# Side-chain substitutions in a minibinder against an Enterococcus flavodoxin domain-containing protein

The target was a flavodoxin domain-containing protein from Enterococcus.

Target sequence: MNDLVIYASKRGSTKEYAEAFARTQGFPILDYQELKQLDEVDRVFYFGSVYAGKLTGIEAVSKQLSPETEVAVISVGLTSGKDTEKLAEIQIGIQKEIPQAQMVHLRGRLSKEQLSFPEKMLLKILNKASNKGAETELNKAINEVMQAGKADFVQLDQVQMIQL

Starting minibinder sequence: QRSRNFSPAARRLMRRLVREAMRIMRWYYPDAMSPEALRRLLEEAAAEVFEENEEELREWLERNR

The two are predicted to dock like this:
């Protein structure tokens, strides 16, 4: 059985999860941007950063997949695992591109030191605009980054729950 | 008008960030306000943030010309 781990990561926590999983399983691992041809791959474990409900790299990865390939999609983001409505929206978007995919969601990390200047400005804009809204997991994470320098929900041992 | 006091490069960045913020806020709060009202809120927030960070913004724009 030929297995492949693919990651599409902007900040590193998605890559950390993917590397931990690939190391534990002994699977080869690639950055999604290095994909060429997926000949003779039986199972793909695709770790993608999720951003406003959309998985990084999904269009590029889906073009390389055959319908016969078993696919696990591991979405990594700040969305809480208890937010079933938001997770369902993420799953719908994934299955629209990769109908055979099974989804696992893991929580990631956002740290101020890893943000570019435009990203810091975006976070400040969101913080200022949200100060009148009800508290959500997004608002909590933004406040934590602004006050403590990071919001870190990474638990690398959670890759053990990934199965096809 | 607060956005009229910014350079063309700063205004391009502001428009890009407002679009991104719109996408995020509409996903998390889809029914909280109309898209027009949300855009105005985010444009005001962006102008305020850019003014509060004006020196760093200028330095970043110069490095990334």
């Amino acid at each position: 059985m030929n297995d492949l781990v693919i990651y599409a990561s902007k900040r590193g926590s998605t890559k950390e999860y993917a590397e931990a999983f690939a190391r534990t399983q002994g699977f080869p691992i690639l950055d999604y941007q290095e994909l060429k041809q997926l000949d003779e791959v039986d199972r793909v474990f695709y770790f993608g950063s999720v951003y406003a409900g959309k998985l990084t790299g999904i269009e590029a990865v889906s073009k390389q997949l055959s319908p016969e390939t078993e696919v696990a999609v591991i979405s990594v983001g700040l969305t809480s695992g208890k937010d079933t409505e938001k997770l369902a929206e993420i799953q719908i978007g994934i299955q629209k591109e990769i109908p055979q995919a099974q989804m696992v969601h893991l929580r990631g990390r956002l740290s101020k030191e890893q943000l570019s200047f435009p990203e810091k400005m975006l976070l400040k804009i969101l913080n200022k605009a949200s100060n009148k809204g009800a508290e959500t997991e997004l608002n909590k994470a933004i406040n934590e980054v602004m006050q403590a320098g990071k919001a870190d929900f990474v638990q690398l041992d959670q890759v053990q729950m990934i199965q096809l | 008008q607060r956005s009229r006091n910014f350079s063309p490069a700063a205004r391009r960045l502001m428009r890009r960030l407002v679009r991104e913020a719109m996408r995020i806020m509409r996903w998390y709060y889809p029914d909280a306000m109309s898209p027009e009202a949300l855009r105005r809120l985010l444009e005001e927030a962006a102008a305020e943030v850019f003014e509060e960070n004006e020196e760093e913004l200028r330095e970043w724009l110069e490095r990334n010309r």

Every structure described here, and every gain, loss or lack of change, was computed rather than measured.

## Trial 1: I24H and W27Y

In the binder's first helix, I24 lay against target Y51 and L126. Binder W27 touched target A52, G53, K86 and I90, and hydrogen-bonded to E89 and the K86 backbone. For the I24H/W27Y variant, predicted binding deteriorated, and the starting design remained the running best.

H24 kept only L126, and Y27 made no lasting contact. Tyrosine probably could not reproduce the fit of the larger indole, and histidine may have been too polar for its surroundings, but the two effects were not separated.

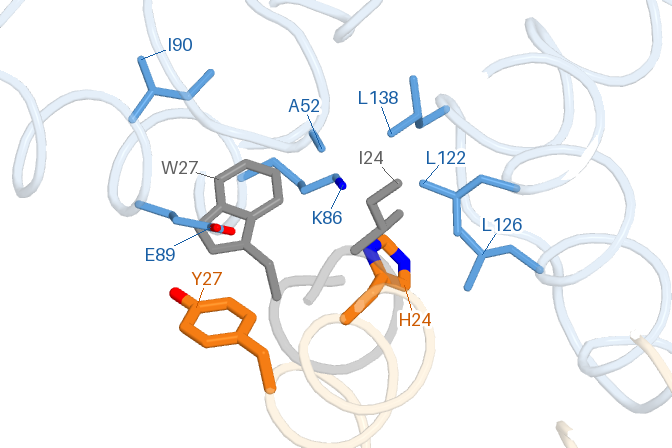
W27Y and I24H near target A52, K86, E89, I90 and L126, with old side chains in gray, new ones in orange and target residues in blue. In every panel, a dashed line is a polar contact in that particular model; the description keeps to bonds found in a majority of the models.

## Trial 2: L17F and E56D

Binder L17, in the first helix, met target P118, M121 and I125, while E56, in the second, rested against target F117. Computational assessment placed L17F/E56D level with the running best, which was retained.

Both new residues kept the same partners, although binder L13 lost target P118. The nonpolar patch apparently accommodated a phenyl ring without rewarding the extra bulk.

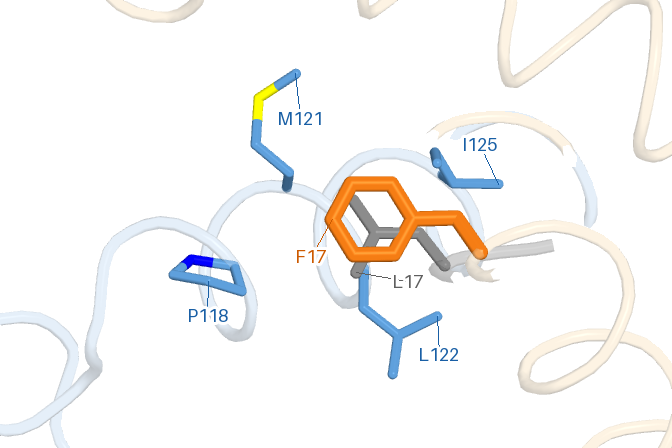
L17F beside target P118, M121, L122 and I125.

## Trial 3: L13M and E20K

On the first helix, binder L13 touched target P118, and binder E20 lay against target L122 and hydrogen-bonded to Y51. As a result of L13M and E20K, predicted affinity was neither gained nor lost, and neither substitution was kept.

M13 reached target F117 and M121 as well as P118, whereas K20 held L122 but lost the hydrogen bond. Either both changes mattered little or the wider methionine contact offset the loss.

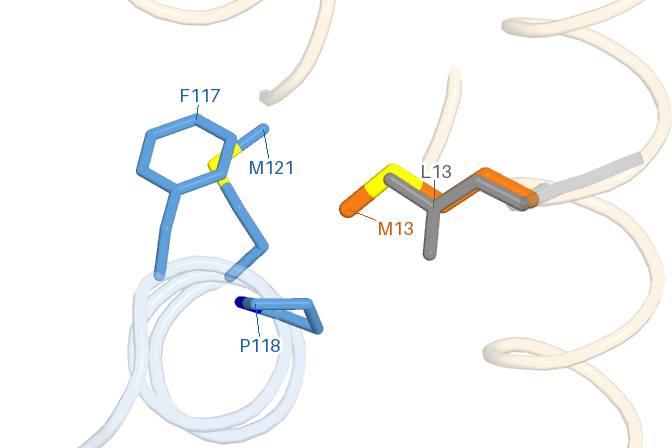
L13M with target F117, P118 and M121.

## Trial 4: W27M and E52T

W27M replaced the binder tryptophan that spanned target A52, G53, K86, E89 and I90, and E52T replaced a second-helix glutamate salt-bridged to target K128. The resulting design was predicted to bind more loosely than the running best and was discarded.

Neither new residue engaged the target consistently. This second setback without W27 suggested that its broad ring and hydrogen-bond donor were valuable, although the missing salt bridge could have contributed.

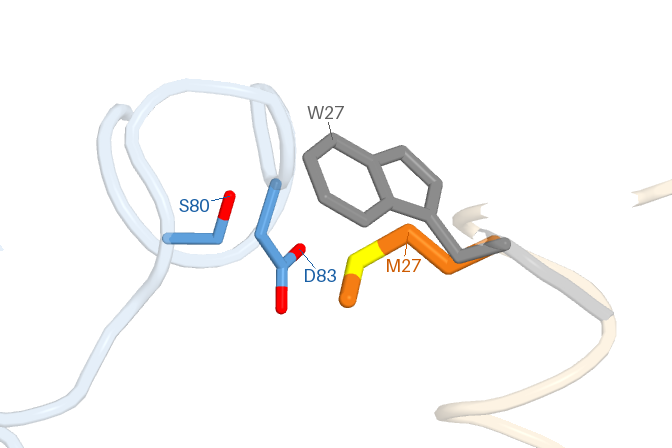
W27M with target S80 and D83, the old binder superimposed on the new pose.

## Trial 5: R2S and E51A

Binder R2, in the N-terminal loop, and binder E51, in the second helix, had no stable contact with the target. For the R2S/E51A variant, modelled binding persisted essentially unchanged, and the pair was dropped.

S2 and A51 also stayed clear of the target, which probably explained why removing these charges made so little difference.

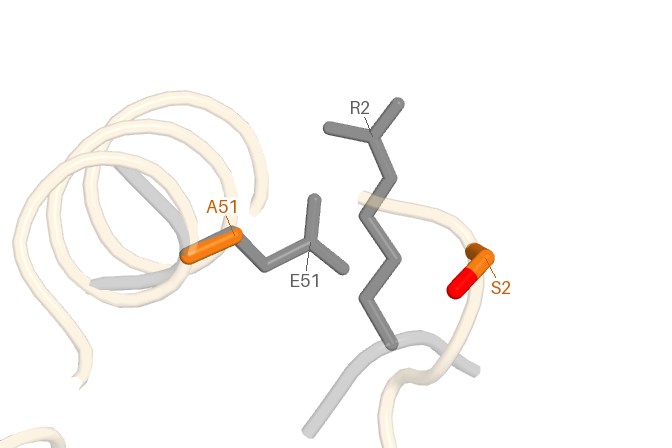
R2S and E51A, with the old binder overlaid on the new pose and no target residue near enough to draw.

## Trial 6: Y28K and V49I

Binder Y28, at the end of the first helix, touched target L138. Binder V49, in the second, sat among target K124, I125 and K128. The calculations placed Y28K/V49I below the running best, so it was set aside.

I49 kept valine's partners, but K28 touched target G53 instead of L138. Binder W27 lost target A52, G53 and K86 and met G93, while binder E56 gained a salt bridge to target K120. Disturbance of the tryptophan was a plausible cause of the decline, though either substitution could have produced it.

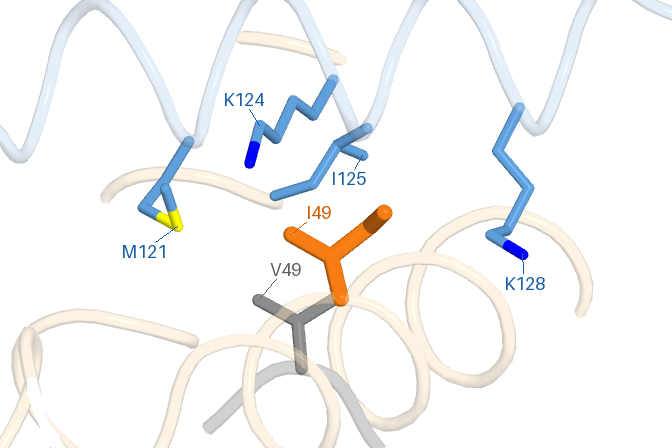
V49I among target M121, K124, I125 and K128.

## Trial 7: E20H and L57M

Binder E20 hydrogen-bonded to target Y51 and touched L122, and binder L57, late in the second helix, adjoined target F117. With E20H and L57M, computed affinity neither rose nor fell appreciably, and the running best stood.

H20 retained L122 and M57 retained F117. The bond to Y51 had again disappeared without an evident penalty, suggesting that it contributed little.

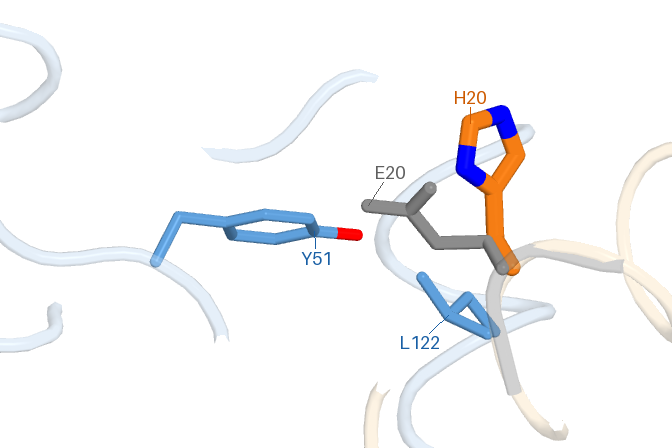
E20H next to target Y51 and L122.

## Trial 8: I24V and L41Y

I24V shortened the binder side chain facing target Y51 and L126, and L41Y enlarged a second-helix residue touching target A129. The resulting design was a tighter predicted binder than the running best and took its place.

V24 kept both partners and added target L138, while Y41 kept A129 and reached target K132. Binder M25 also gained target A129, and binder Y29 gained target S130. A smaller nonpolar residue may have let the first helix settle closer while tyrosine extended the interface, but neither substitution could be credited alone.

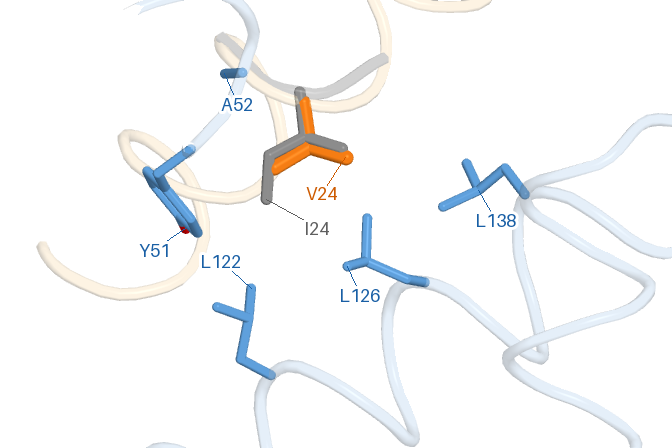
I24V with target Y51, A52, L122, L126 and L138.

## Trial 9: Y28E and A45I

In the new running best, Y28 touched target L138, and A45 of the second helix touched target K128. For the Y28E/A45I variant, binding was expected to stay much the same, and it was not adopted.

E28 formed a salt bridge with target K86 and hydrogen bonds with T136 and N139, and I45 added target I125. Binder E20 and R23 made new contacts around target A52, but binder V24 lost target Y51 and L138, and binder W27 lost A52. Polar gains appeared to balance lost nonpolar packing.

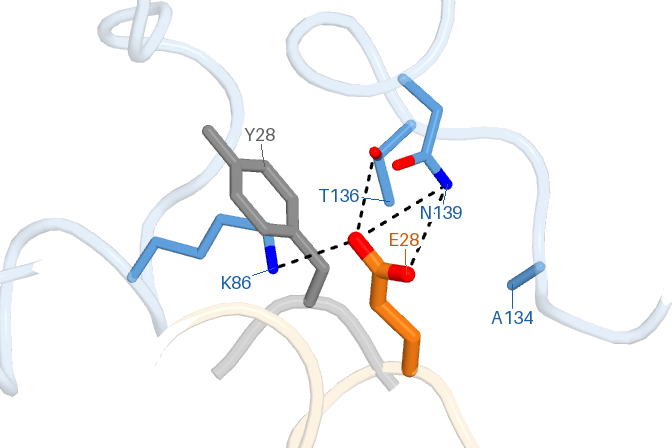
Y28E with target K86, A134, T136 and N139, the old binder superimposed on the new pose.

## Trial 10: A45I and A46V

The adjacent binder alanines A45 and A46 faced target K128 and I125, respectively. Modelling put A45I/A46V level with the running best, and the alanines stayed.

I45 spread across target I125, K128 and A129, and V46 remained on I125. Binder Y41 lost target K132, and the hydrogen bond from binder W27 to target E89 became a simple contact. There seemed to be room for larger nonpolar groups, but no net benefit.

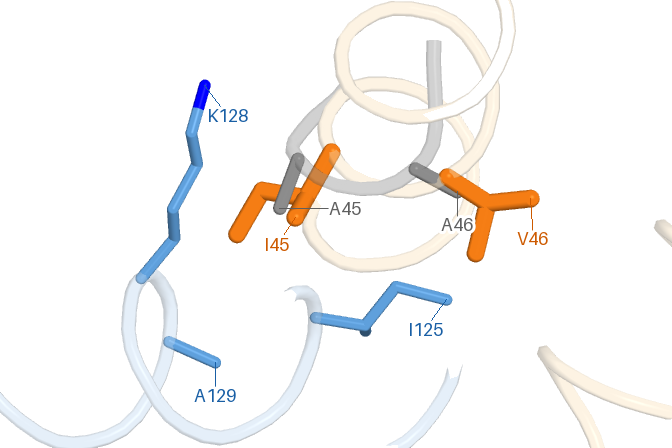
A45I and A46V opposite target I125, K128 and A129.

## Trial 11: R23K and A32L

Binder R23, in the first helix, only grazed target A52, and binder A32, in the loop between the helices, had no regular partner on the target. As a result of R23K and A32L, predicted affinity was gained, and this design became the running best.

K23 remained marginal, whereas L32 and its neighbour M33 now lay against target K132, and binder Y29 added target A134. Lysine has a long hydrocarbon stem that suits nonpolar partners, so the loop offered the likelier explanation, although A32L was not tested alone.

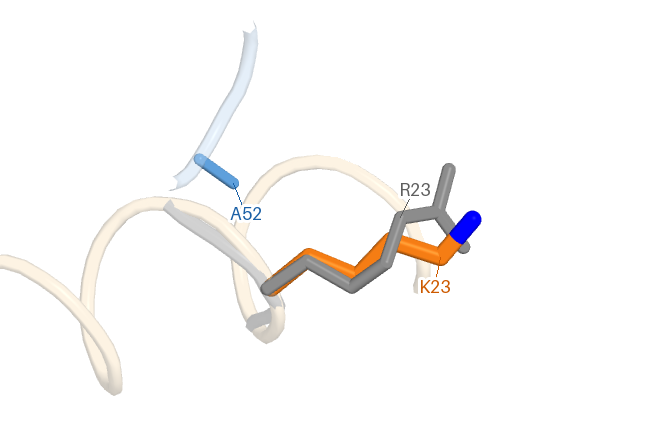
R23K near target A52.

## Trial 12: L13V and F50M

L13V shortened the binder residue on target P118, and F50M removed a second-helix ring from target M121. The resulting design was predicted to bind about as tightly as the running best and was not carried forward.

Both new side chains lost regular contact with the target, while binder L17 picked up target L122. The original contacts were probably peripheral, or L17 compensated for them.

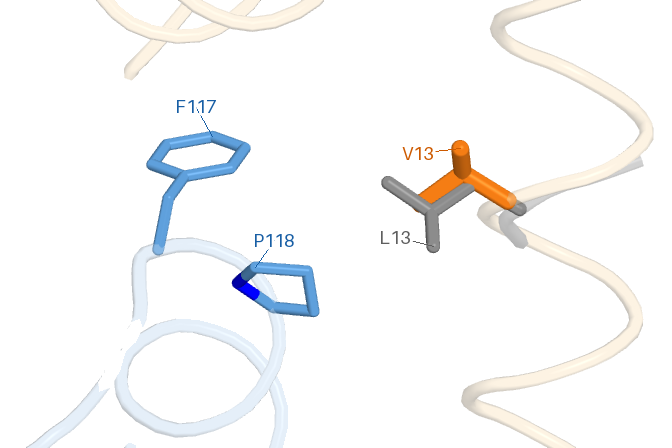
L13V with target F117 and P118.

## Trial 13: V49D and W60I

Binder V49 now nestled among target M121, K124, I125 and K128, and binder W60, near the end of the second helix, covered target F117 and P118. For the V49D/W60I variant, computed binding weakened, and both substitutions were rejected.

D49 kept K124 and formed a salt bridge with K128, but lost M121 and I125. I60 touched only F117. Farther away, binder V24 lost target L138 and binder Y29 lost target A134, although binder Y28 gained a hydrogen bond to target T79. The new polar bonds probably could not repay the lost packing and the cost of partly burying a carboxylate.

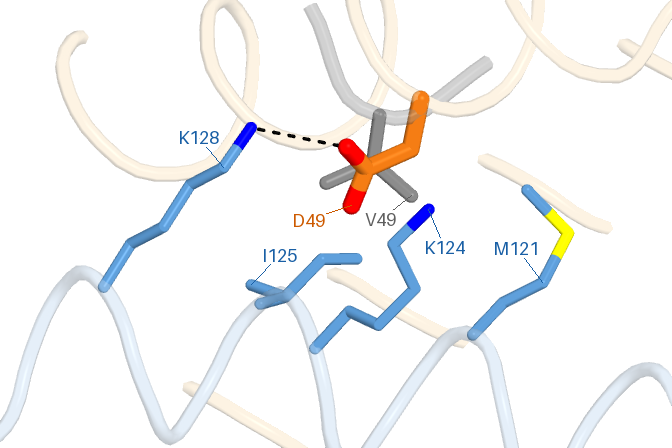
V49D among target M121, K124, I125 and K128.

## Trial 14: E48Q and L57V

On the second helix, binder E48 formed a salt bridge with target K128, and binder L57 touched target F117. The prediction placed E48Q/L57V alongside the running best, which was kept.

Q48 still touched K128 without the charge pairing, V57 still reached F117, and binder M33 lost target K132. The bridge may have been dispensable because binder E52 could pair with the same lysine.

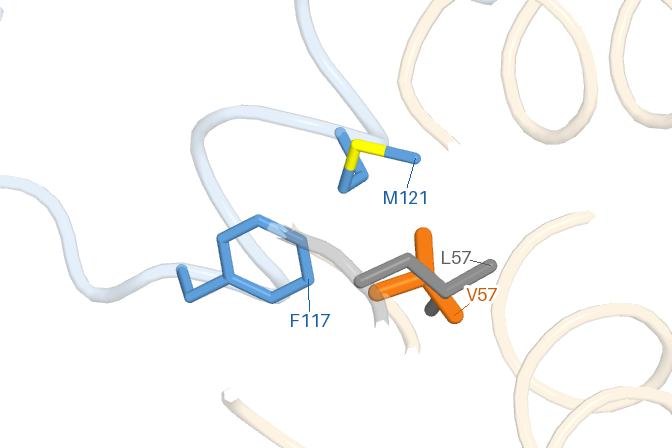
L57V beside target F117 and M121.

## Trial 15: L13R and F50L

Binder L13 and F50 rested on target P118 and M121, respectively. Following L13R and F50L, modelled affinity was neither gained nor lost, and the pair was left behind.

Each replacement kept its partner. Small changes elsewhere may have cancelled: binder E56 gained a salt bridge to target K120, for instance, while binder E52 lost its bridge to target K128. Positions 13 and 50 again seemed permissive.

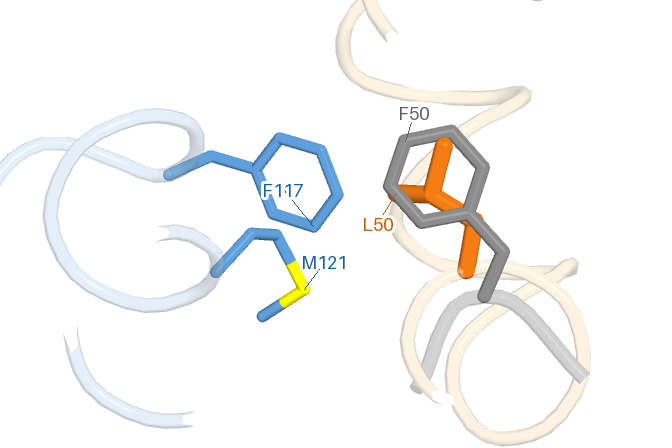
F50L with target F117 and M121.

## Trial 16: R16L and Y28H

R16L changed a first-helix residue that only brushed target P118, and Y28H changed the binder ring lying on target L138. The resulting design was expected to bind about as tightly as the running best and did not replace it.

L16 made no persistent contact, and H28 stayed on L138. Binder V24 lost L138, and binder Y29 lost its packing against target A134 and its hydrogen bond to N139. A smaller aromatic ring apparently sufficed, though the contacts did not explain why those losses cost so little.

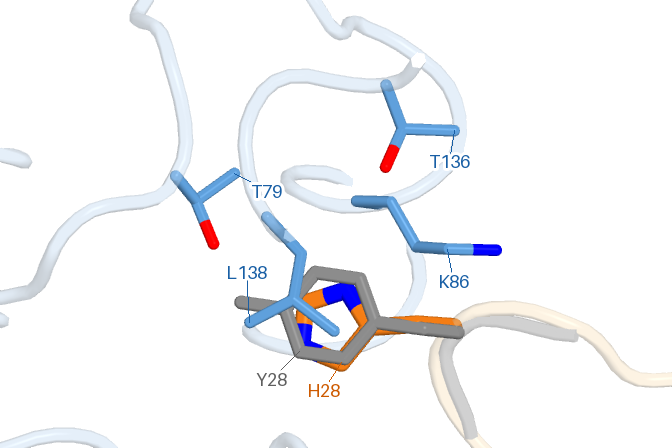
Y28H with target T79, K86, T136 and L138.

## Trial 17: Y28K and V49H

Binder Y28 adjoined target L138, and binder V49 occupied the site formed by target M121, K124, I125 and K128. For the Y28K/V49H variant, predicted binding deteriorated sharply, and it was discarded.

The binder could not be placed reliably on the target, so no new contacts could be assigned. Histidine may have been too bulky and polar for the valine site, and target K86 may have repelled the lysine. As in trial 6, both positions changed together, leaving the cause unresolved.

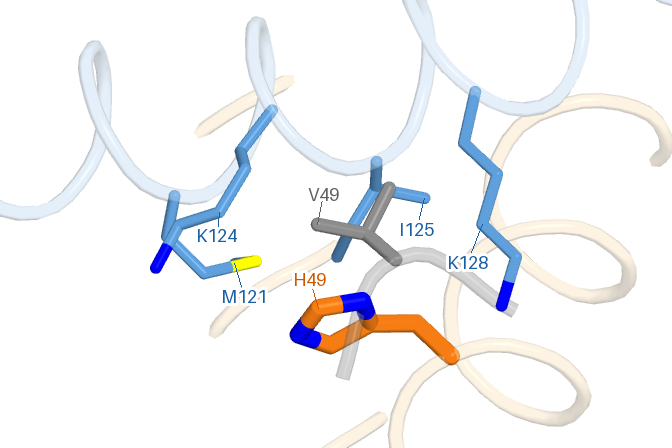
V49H with target M121, K124, I125 and K128.

## Trial 18: R16K and E52N

Binder R16 lay at the fringe of target P118, and binder E52 was salt-bridged to target K128. Evaluation of R16K/E52N put its predicted binding level with that of the running best, which remained in place.

Neither new residue held a contact, and binder Y29 no longer lay against target A134. Tolerance of the missing bridge suggested that W27M had been the more damaging substitution in trial 4.

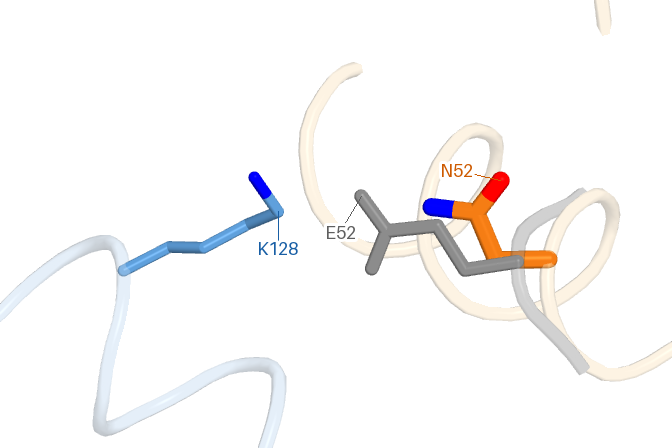
E52N near target K128.

## Trial 19: L17Y and A45E

Binder L17 touched target P118, M121 and I125, and binder A45 touched target K128. As a result of L17Y and A45E, much predicted affinity was lost, and neither was kept.

Y17 held P118 and gained target L122 but left M121 and I125, while E45 touched K128 without forming a salt bridge. Binder N53 shifted from target M121 to F117, and binder Y41 lost its hydrogen bond to the K128 backbone. Since F17 and I45 had been tolerated, polarity at one or both sites was a likelier cause than size alone.

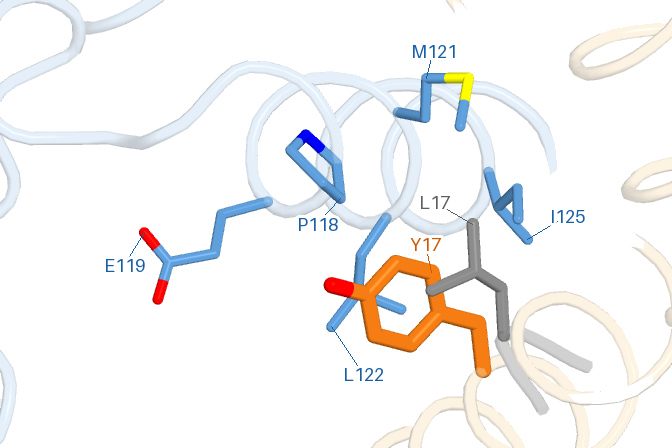
L17Y with target P118, E119, M121, L122 and I125.

## The final design and what the target favored

The best design overall came from trial 11 and carried R23K, I24V, A32L and L41Y. It was predicted to bind far better than the starting design, with a confidently modelled interface.

Final sequence: QRSRNFSPAARRLMRRLVREAMKVMRWYYPDLMSPEALRRYLEEAAAEVFEENEEELREWLERNR

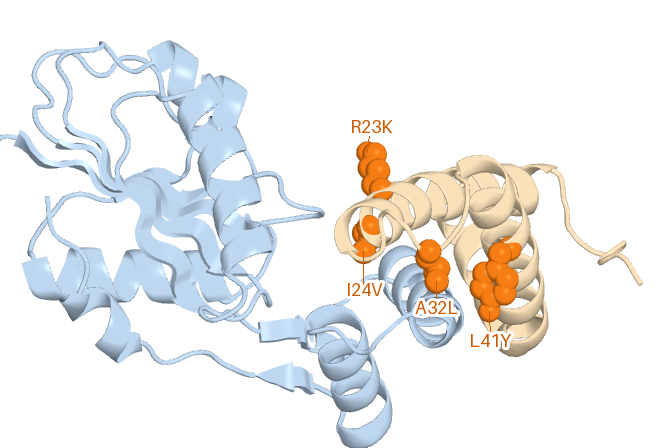
The final complex, with the target in pale blue, the binder in pale orange and side chains that differ from the start as orange spheres.

The predictions favored a nonpolar binder face along the target helix from F117 to S130. That meant leucine or phenylalanine at binder position 17, a compact aliphatic residue at 24, nonpolar side chains at 45 and 46, and valine at 49. They also favored tryptophan at 27, spanning target A52, G53, K86 and I90 and hydrogen-bonding to E89. Both improvements extended contact to target K132, through Y41 and then L32, and drew binder Y29 against more of the target, although each involved paired substitutions.

Binder positions 13, 16, 20, 50, 56 and 57 accepted the replacements tried, position 28 accepted histidine or glutamate, and either salt bridge to target K128 could be spared. The predictions disfavored designs that replaced W27 or V49, put lysine at 28, shrank W60, or brought polar groups to 17, 24 or 45, again always as part of a pair. Overall, they favored preserving the nonpolar core and extending its edge over exchanging that packing for new charge pairs.